# Reading a nanobody interface on holo-ACP synthase, edit by edit

The patch this binder covers is a helical ridge with a loop beside it. It mixes greasy side chains with exposed acids, so a binder has to offer both hydrophobic surface and polar or charged partners. The target is the holo-[acyl-carrier-protein] synthase from Entomoplasmatales, the enzyme family that attaches the phosphopantetheine arm to acyl carrier protein. The binder is a nanobody. Nothing here was measured: both the structures and the verdicts are computed, with a structure prediction model's view of the interface standing in for an assay.

Target sequence: MNPRVGIDILEISRLDLKPVFLERILTLHELEEYQKFEDLGRKKEFCAGRWAAKEAIYKVLDEKERLPFSQLEIGYRNDRPIILTSPFESIAISISHEKHYSVAIALRWQ

Starting nanobody: QVQLVESGGALVQPGGSLRLSCAASGFAVSDYTMRWYRQAPGKEREWVAGMMSEDGSTSYEDSVKGRFTISRDDARNTVYLQMNSLKPEDTAVYYCNVFSDDNYWGQGTQVTVSS

A model of the two together, with the target as the first chain:
């Protein structure tokens, strides 16, 4: 079976942290985590990482499988990002940050 | 003017149930993400439950999942929190919140769970 791979990169400075934007990108659990950060830079980094990851996930989903980003929940296990939303738990993801960019990759075996 | 008024808080025994109400004015509850928070004495305010504006999907803090249910009545412009199987740890002032740039809150309603 050939894997599907998705990658996405986002410039962190382009994020506008208005409620309308956050609601489109983050789940309710992720929004609560986001709000715990006091530093604006950390808020932007968190949101950019989640956005990049969800874009990468979209690239390995069929169009009919795609959920709104606000329904794709990403958590952590052993300091590694995982998808918590069923049935996509088996899709592997990784997220990396630079000062100005977030990049994410998704890998799906079929 | 945006206003949120919580009601329904009471003293109940462990294992009991309550339904809290949050009557909203100045906006439609269906247009905004609505959330419940609680604050126990000496603790920081913590998120309890929320309902997304876009699709009405709900989410809960782990300690209340399966016991609490958020719901909405658009005709009455009111958000509810149904609380079942109440525990002493649920004792807190419960607050309604509308997620917006201005972060509006209600006055809170006291829930006390004590034998």
């Amino acid at each position: 079976m050939n894997p599907r791979v998705g990658i996405d990169i986002l410039e962190i400075s382009r994020l506008d942290l208005k409620p309308v934007f956050l609601e489109r990108i983050l789940t309710l659990h992720e929004l609560e985590e986001y709000q715990k950060f006091e530093d604006l830079g950390r808020k932007k980094e968190f949101c950019a990482g989640r956005w990049a990851a969800k874009e990468a996930i979209y690239k390995v989903l069929d169009e009919k499988e795609r959920l709104p980003f606000s329904q794709l929940e990403i958590g952590y296990r052993n300091d590694r990002p995982i998808i918590l939303t069923s049935p996509f738990e088996s899709i592997a993801i990784s997220i990396s940050h630079e000062k100005h960019y977030s990049v994410a990759i998704a890998l799906r075996w079929q | 003017q945006v206003q949120l008024v919580e009601s329904g808080g009471a003293l109940v025994q462990p294992g009991g149930s309550l339904r809290l109400s949050c009557a909203a004015s100045g906006f439609a509850v269906s247009d905004y993400t609505m959330r419940w928070y609680r604050q126990a004495p000496g603790k920081e305010r913590e998120w309890v439950a929320g309902m997304m504006s876009e699709d009405g999907s709900t989410s809960y803090e782990d300690s209340v999942k399966g016991r609490f249910t958020i719901s909405r009545d658009d005709a009455r412009n009111t958000v509810y929190l149904q609380m079942n199987s109440l525990k002493p740890e649920d004792t807190a002032v419960y607050y309604c919140n509308v997620f917006s740039d201005d972060n509006y809150w209600g006055q809170g309603t006291q829930v006390t769970v004590s034998s």

Numbering simply runs along each chain, so it won't match the usual antibody schemes. In the starting model, the binder's R35 (CDR1) formed a salt bridge with the target's E32 and a hydrogen bond to Q35. T33 (CDR1) and S53 (CDR2) both hydrogen-bonded to the target's E23. M52 (CDR2) packed on E23 and L28, while F99 (CDR3) lay against P19, L22, E23 and L31. From the framework, Y37 and W47 also reached E32. That design was the first template.

## S57M/S100E

This round changed two light contacts. S57 in CDR2 grazed the target's L28, and S100 in CDR3 grazed P19. The double variant was predicted to lose a great deal of affinity, so the template stayed put. The model found no reliable placement for it, which leaves no new contacts to read. Both replacements are larger than serine, and crowding is a possible reason, but the pair can't be split.

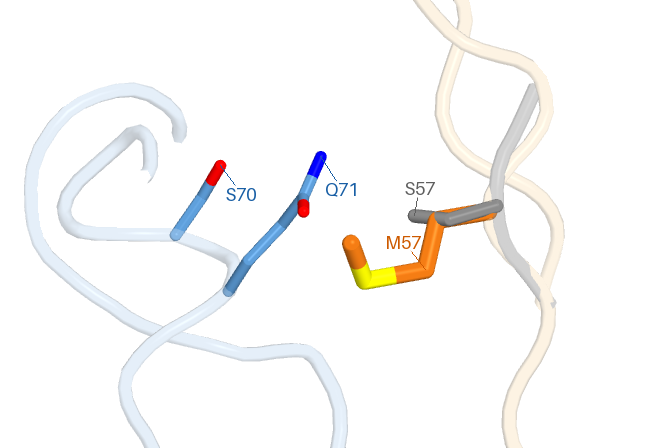
Close-up of S57M laid onto the earlier design's pose, with the old side chain in gray, the new one in orange and the target's S70 and Q71 in blue. Here and below, any dashes link polar atoms that lie close in one sampled model; the discussion ignores those that don't recur across predictions.

## S59Q

S59, in CDR2, packed on the target's L28 and hydrogen-bonded to H29. Here it became glutamine. Binding to the target was predicted to be enhanced, and S59Q was carried into the template. Q59 packed on T27 and L28, and its side chain hydrogen-bonded to the backbone of L28 and S70. The binder's W47 also picked up packing on L28. The likely reason is reach: glutamine is longer than serine but still polar.

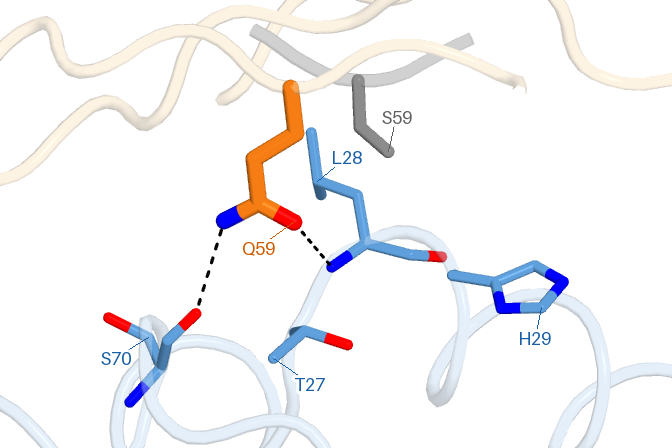
Close-up of S59Q with the target's T27, L28, H29 and S70.

## T33R/S53Y/S57N

T33 and S53 each hydrogen-bonded to the target's E23, and S57 brushed Q71. All three changed together. Relative to the template, the predicted affinity was lowered by a large margin, and none of the edits was kept. With no trustworthy pose, the contacts can't say which one did the damage. One inference is that arginine and tyrosine were too bulky for spots where small hydroxyl side chains had been sitting.

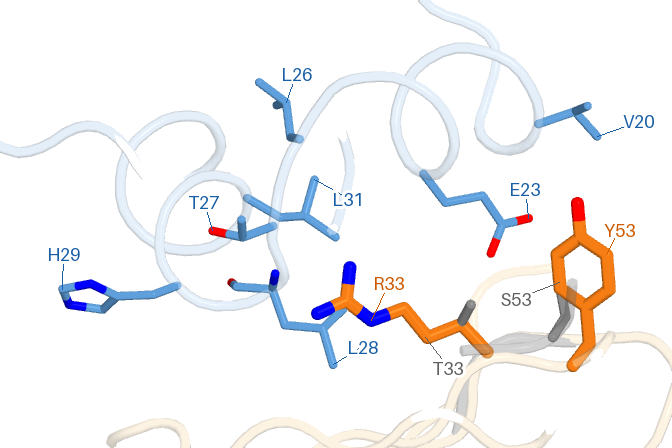
Close-up of T33R and S53Y laid onto the earlier design's pose, with the target's V20, E23, L26, T27, L28, H29 and L31.

## R35V/M52N/Q59S

R35 held the salt bridge to the target's E32 and the hydrogen bond to Q35. M52 packed on E23 and L28. Q59 was the residue gained two rounds earlier, and this edit returned it to serine. Predicted binding worsened severely, and the template was unchanged. The model gave no dependable arrangement. Serine at 59 had been tolerated in the starting design, so suspicion falls more on the other two: valine can't pair with E32, and asparagine is less greasy than methionine.

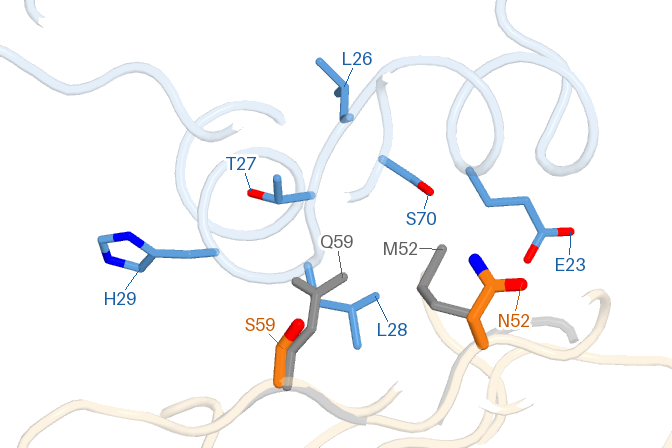
Close-up of Q59S and M52N laid onto the earlier design's pose, with the target's E23, L26, T27, L28, H29 and S70.

## S53L

A single edit, in CDR2. S53 hydrogen-bonded to the target's E23, and leucine took its place. The S53L variant was predicted to lose affinity, and by a lot, so serine stayed. Leucine has no polar group to offer the acid, which probably contributed. Even so, one lost hydrogen bond seems a small cause for so large a drop, and without a confident pose the rest is unexplained.

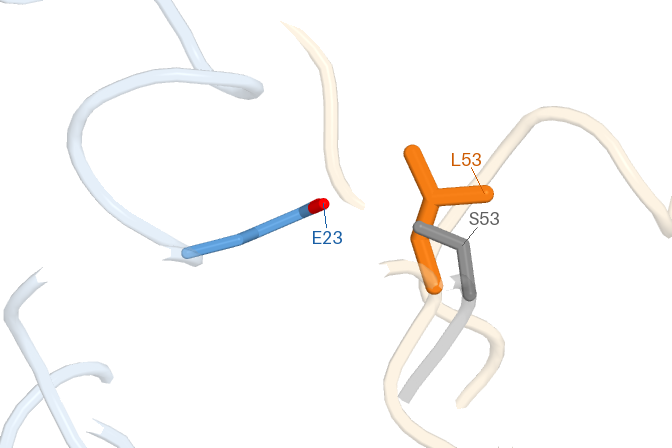
Close-up of S53L with the target's E23.

## G50S/S53D/D101R

G50 (CDR2) just reached the target's L28, S53 hydrogen-bonded to E23, and D101 (CDR3) packed on P19. This round altered all three. Binding was predicted to be strongly diminished, and the template carried on as before. No settled pose came out, so the blame stays shared. The plainest suspect is S53D, since it set an acid beside the target's own acid, E23, where like charges would repel.

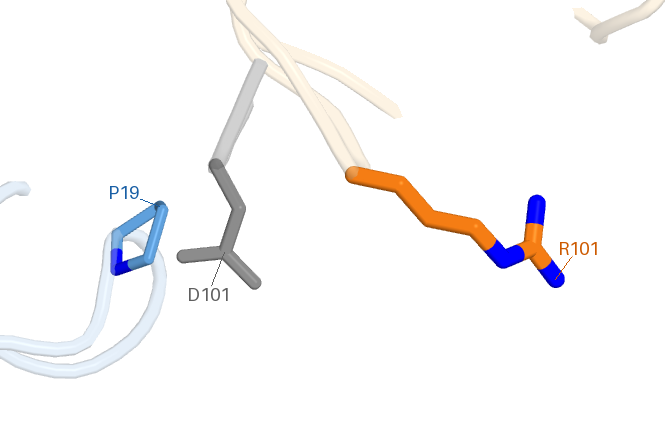
Close-up of D101R laid onto the earlier design's pose, with the target's P19.

## G50S/F99P/S100Q

G50S came back with two CDR3 edits. F99 packed on the target's P19, L22 and L31, and S100 sat at the edge of P19. Against the template, this binder's predicted affinity was far lower, and all three edits were dropped. The interface couldn't be modelled with any confidence. Proline has no aromatic ring to cover that greasy patch, a reasonable explanation, though the other two edits may have hurt as well.

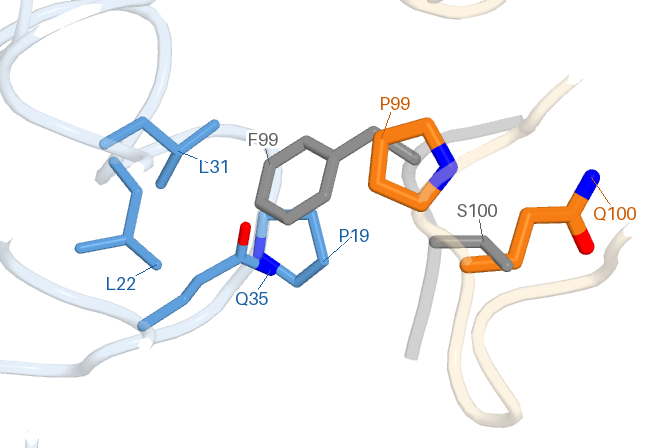
Close-up of F99P and S100Q laid onto the earlier design's pose, with the target's P19, L22, L31 and Q35.

## T33S/D55N/F99Y

These edits were milder on paper. T33 hydrogen-bonded to the target's E23, D55 (CDR2) hydrogen-bonded to Q71, and F99 covered P19, L22 and L31. Predicted binding nevertheless worsened by a wide margin, and the template held. Again there was no firm pose to inspect. Tyrosine keeps the ring but adds a polar hydroxyl to a largely hydrophobic contact, which may be the problem; T33S and D55N can't be cleared.

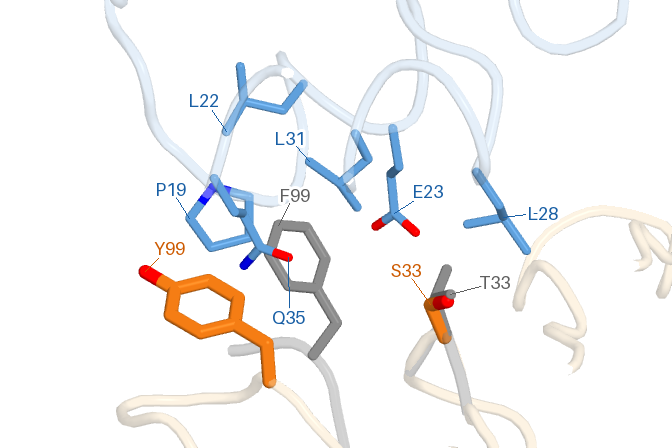
Close-up of F99Y and T33S laid onto the earlier design's pose, with the target's P19, L22, E23, L28, L31 and Q35.

## G50A/D55K/F99Y

F99Y appeared again, now beside G50A and D55K. The old residues had the same roles: G50 skimming L28, D55 hydrogen-bonded to Q71, F99 on the greasy patch. The triple variant was predicted to lose much of its affinity, and the template didn't move. The model offered no usable contacts. D55K swaps a negative charge for a positive one, a drastic change at a polar contact, but F99Y is common to both failed sets and neither round isolates it.

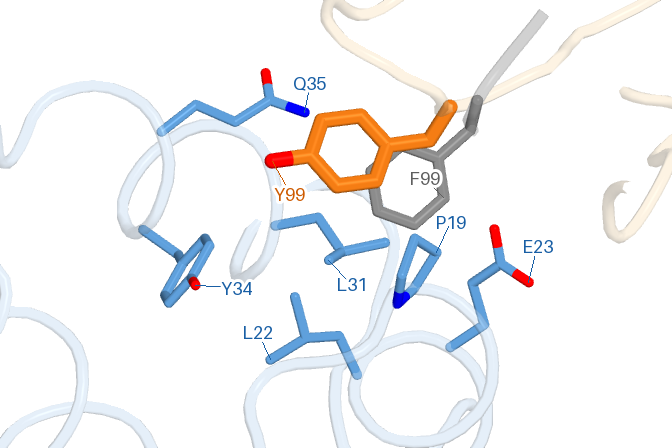
Close-up of F99Y with the target's P19, L22, E23, L31, Y34 and Q35.

## M52W/D101Y

Two positions went aromatic. M52 packed on the target's E23 and L28, and D101 packed on P19. Binding was predicted to be heavily diminished, so methionine and aspartate remained in the template. No credible pose was returned. Both new side chains are much bulkier than the old ones, and a tight fit at either site could account for the loss. The round doesn't say which site mattered.

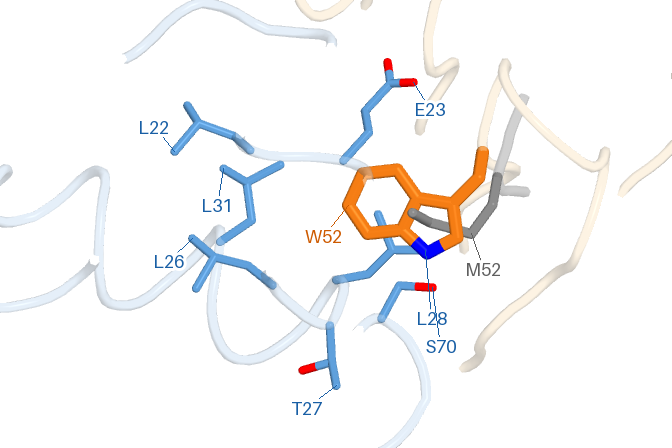
Close-up of M52W with the target's L22, E23, L26, T27, L28, L31 and S70.

## S100A/N103D

S100 grazed the target's P19, and N103, also in CDR3, came close to Q35 without a firm contact. Relative to the template, predicted affinity was neither raised nor lowered, and the edits were not adopted. A100 kept the same light touch on P19, while D103 gained a hydrogen bond to Q35. That bond brought no visible net benefit, perhaps because it lies at an already polar spot and adds little.

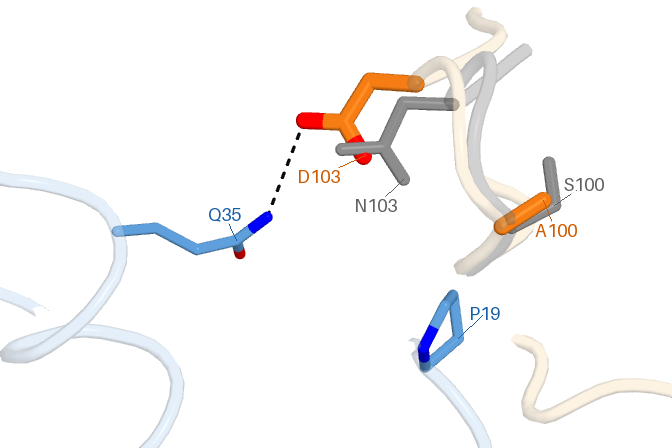
Close-up of N103D and S100A with the target's P19 and Q35.

## S53R/E54S

Here position 53 changed together with its neighbor. S53 hydrogen-bonded to the target's E23, and E54 lightly touched R24. This pair was predicted to improve binding, and both edits entered the template. R53 formed a salt bridge with E23, while S54 had no steady contact. Pairing opposite charges is the likely source of the gain, although E54S was never tested by itself and may have helped.

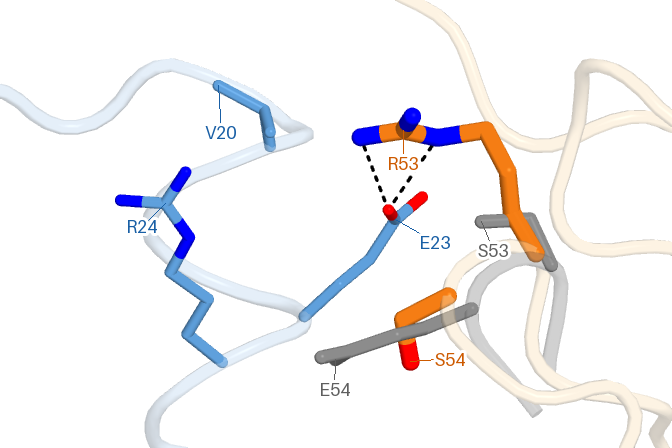
Close-up of S53R and E54S with the target's V20, E23 and R24.

## D55Q/S100Y

By now D55 was only lightly touching the target's P68 and Q71, and S100 was still at the edge of P19. Both were replaced. The variant was predicted to lose affinity on a large scale, leaving the template as it was. With no reliable pose, the contacts don't explain the result. Glutamine gives up the negative charge and tyrosine adds considerable bulk; either could be responsible.

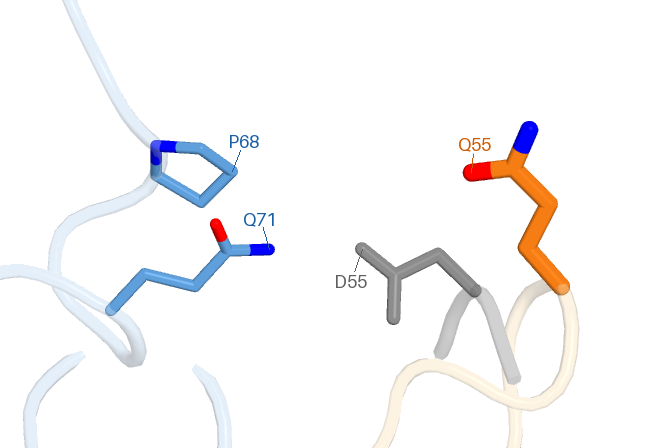
Close-up of D55Q laid onto the earlier design's pose, with the target's P68 and Q71.

## R35L/Q59K/F99Q

This round hit three main contacts at once: R35 on the target's E32 and Q35, Q59 on T27, L28 and S70, and F99 on P19, L22, E23 and L31. Binding was predicted to be sharply diminished, and all three original residues stayed. The model had no confident placement. Leucine can't form a salt bridge with E32, and that alone could be costly, but the other two losses are tangled up with it.

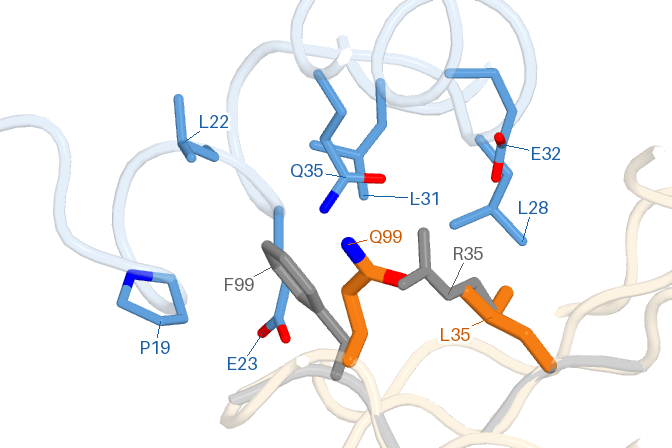
Close-up of F99Q and R35L laid onto the earlier design's pose, with the target's P19, L22, E23, L28, L31, E32 and Q35.

## S100Y

This was the tyrosine edit by itself. S100 made only slight contact with the target's P19. Against the template, predicted affinity was much lower, and serine was retained. No steady pose emerged, but this time a single edit owns the result. Tyrosine's size is the likely trouble, which also means D55Q needn't have caused the earlier loss that it shared with S100Y.

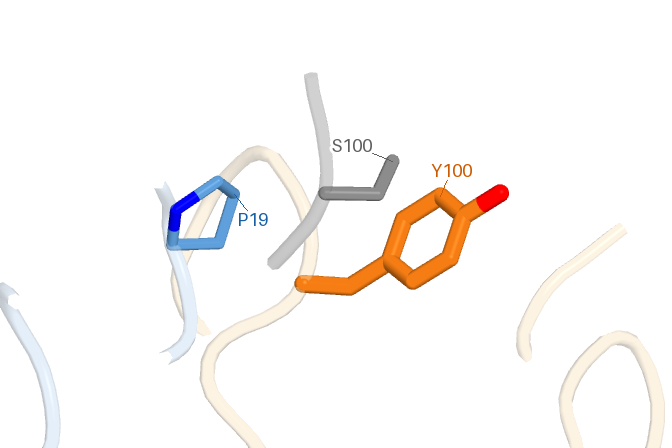
Close-up of S100Y with the target's P19.

## R35K/R53M

Two arginines changed here. R35 paired with the target's E32 and hydrogen-bonded to Q35; R53 paired with E23. Predicted binding worsened, plainly but without the collapse seen in other rounds, and the template kept both arginines. K35 preserved the salt bridge to E32 but not the hydrogen bond to Q35, and M53 packed on E23 without a charge to offer it. Those lost polar contacts probably explain the drop, in unknown proportion.

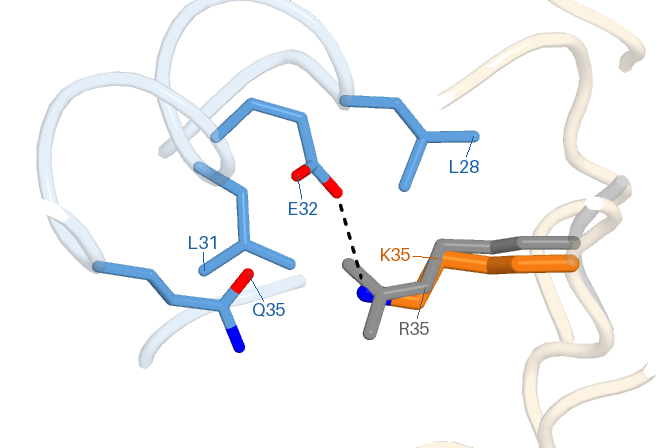
Close-up of R35K with the target's L28, L31, E32 and Q35.

## M52L/R53L/D101E

M52 packed on the target's E23 and L28, R53 held its salt bridge to E23, and D101 packed on P19. The triple variant was predicted to gain affinity, and it became the template. L52 and E101 kept the packing of their predecessors, while L53 barely met E23. S54, untouched in this round, now packed on E23 and R24, and its side chain hydrogen-bonded to E23's backbone. Those new contacts may have offset the lost salt bridge, but no single edit can claim the gain.

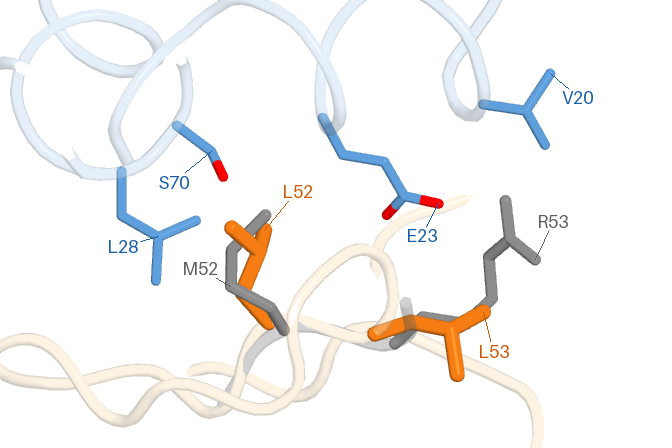
Close-up of M52L and R53L with the target's V20, E23, L28 and S70.

## A28T

A28, in CDR1, had no steady contact with the target. Threonine replaced it. Predicted binding held level, and the edit was not taken up. T28 made no steady contact either, so a neutral result is what one would expect from a position away from the interface.

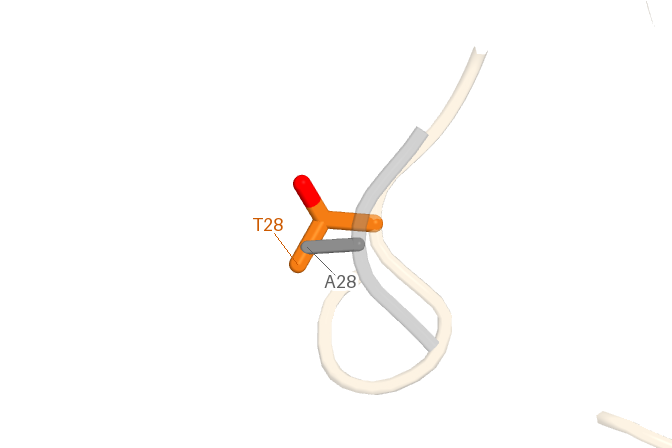
Close-up of A28T, where no target residue is close enough to be drawn.

## The best design

The overall best was the M52L/R53L/D101E variant. Compared with the starting nanobody it carries M52L, S53L, E54S, S59Q and D101E, and it is predicted to bind far better, with moderate confidence in the modelled interface.

Final nanobody: QVQLVESGGALVQPGGSLRLSCAASGFAVSDYTMRWYRQAPGKEREWVAGMLLSDGSTQYEDSVKGRFTISRDDARNTVYLQMNSLKPEDTAVYYCNVFSEDNYWGQGTQVTVSS

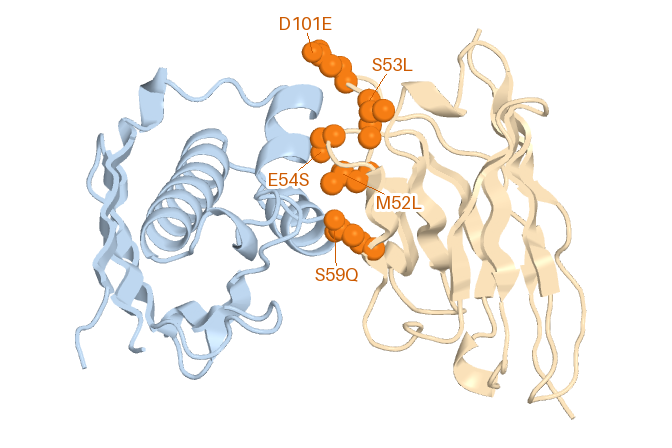
The whole final complex, with the target in pale blue, the binder in pale orange, and the side chains that differ from the start as orange spheres.

## What this target wants from a binder

The predictions favor a positive charge at binder position 35, facing the target's E32. Arginine also reaches Q35. Lysine kept the salt bridge but came with a weaker result, while valine and leucine appeared only in sets that failed badly.

At 99 they favor phenylalanine against P19, L22 and L31. Proline, glutamine and tyrosine all sat in heavily losing sets, though none was tested alone. Position 52 suits a mid-sized greasy side chain, methionine or leucine, over E23 and L28; asparagine and tryptophan fared badly in company. Position 59 has the cleanest positive lesson: a long, neutral, polar glutamine, able to reach the backbone of L28 and S70.

Position 53 depends on its surroundings. Leucine alone was costly in an earlier template, yet it sits in the best design alongside S54, L52 and E101. Arginine opposite E23 also worked, paired with E54S. An acid there looks unwise.

Near P19, keep position 100 small: serine and alanine were tolerated, and tyrosine by itself was not. At 101 an acid is the safer choice, since arginine and tyrosine appeared only in losing sets. G50, T33 and D55 are best left alone until someone tests them singly, because every change there came in a losing combination. Y37 and W47 also touch E32, but they were never varied, so their importance is still an open question.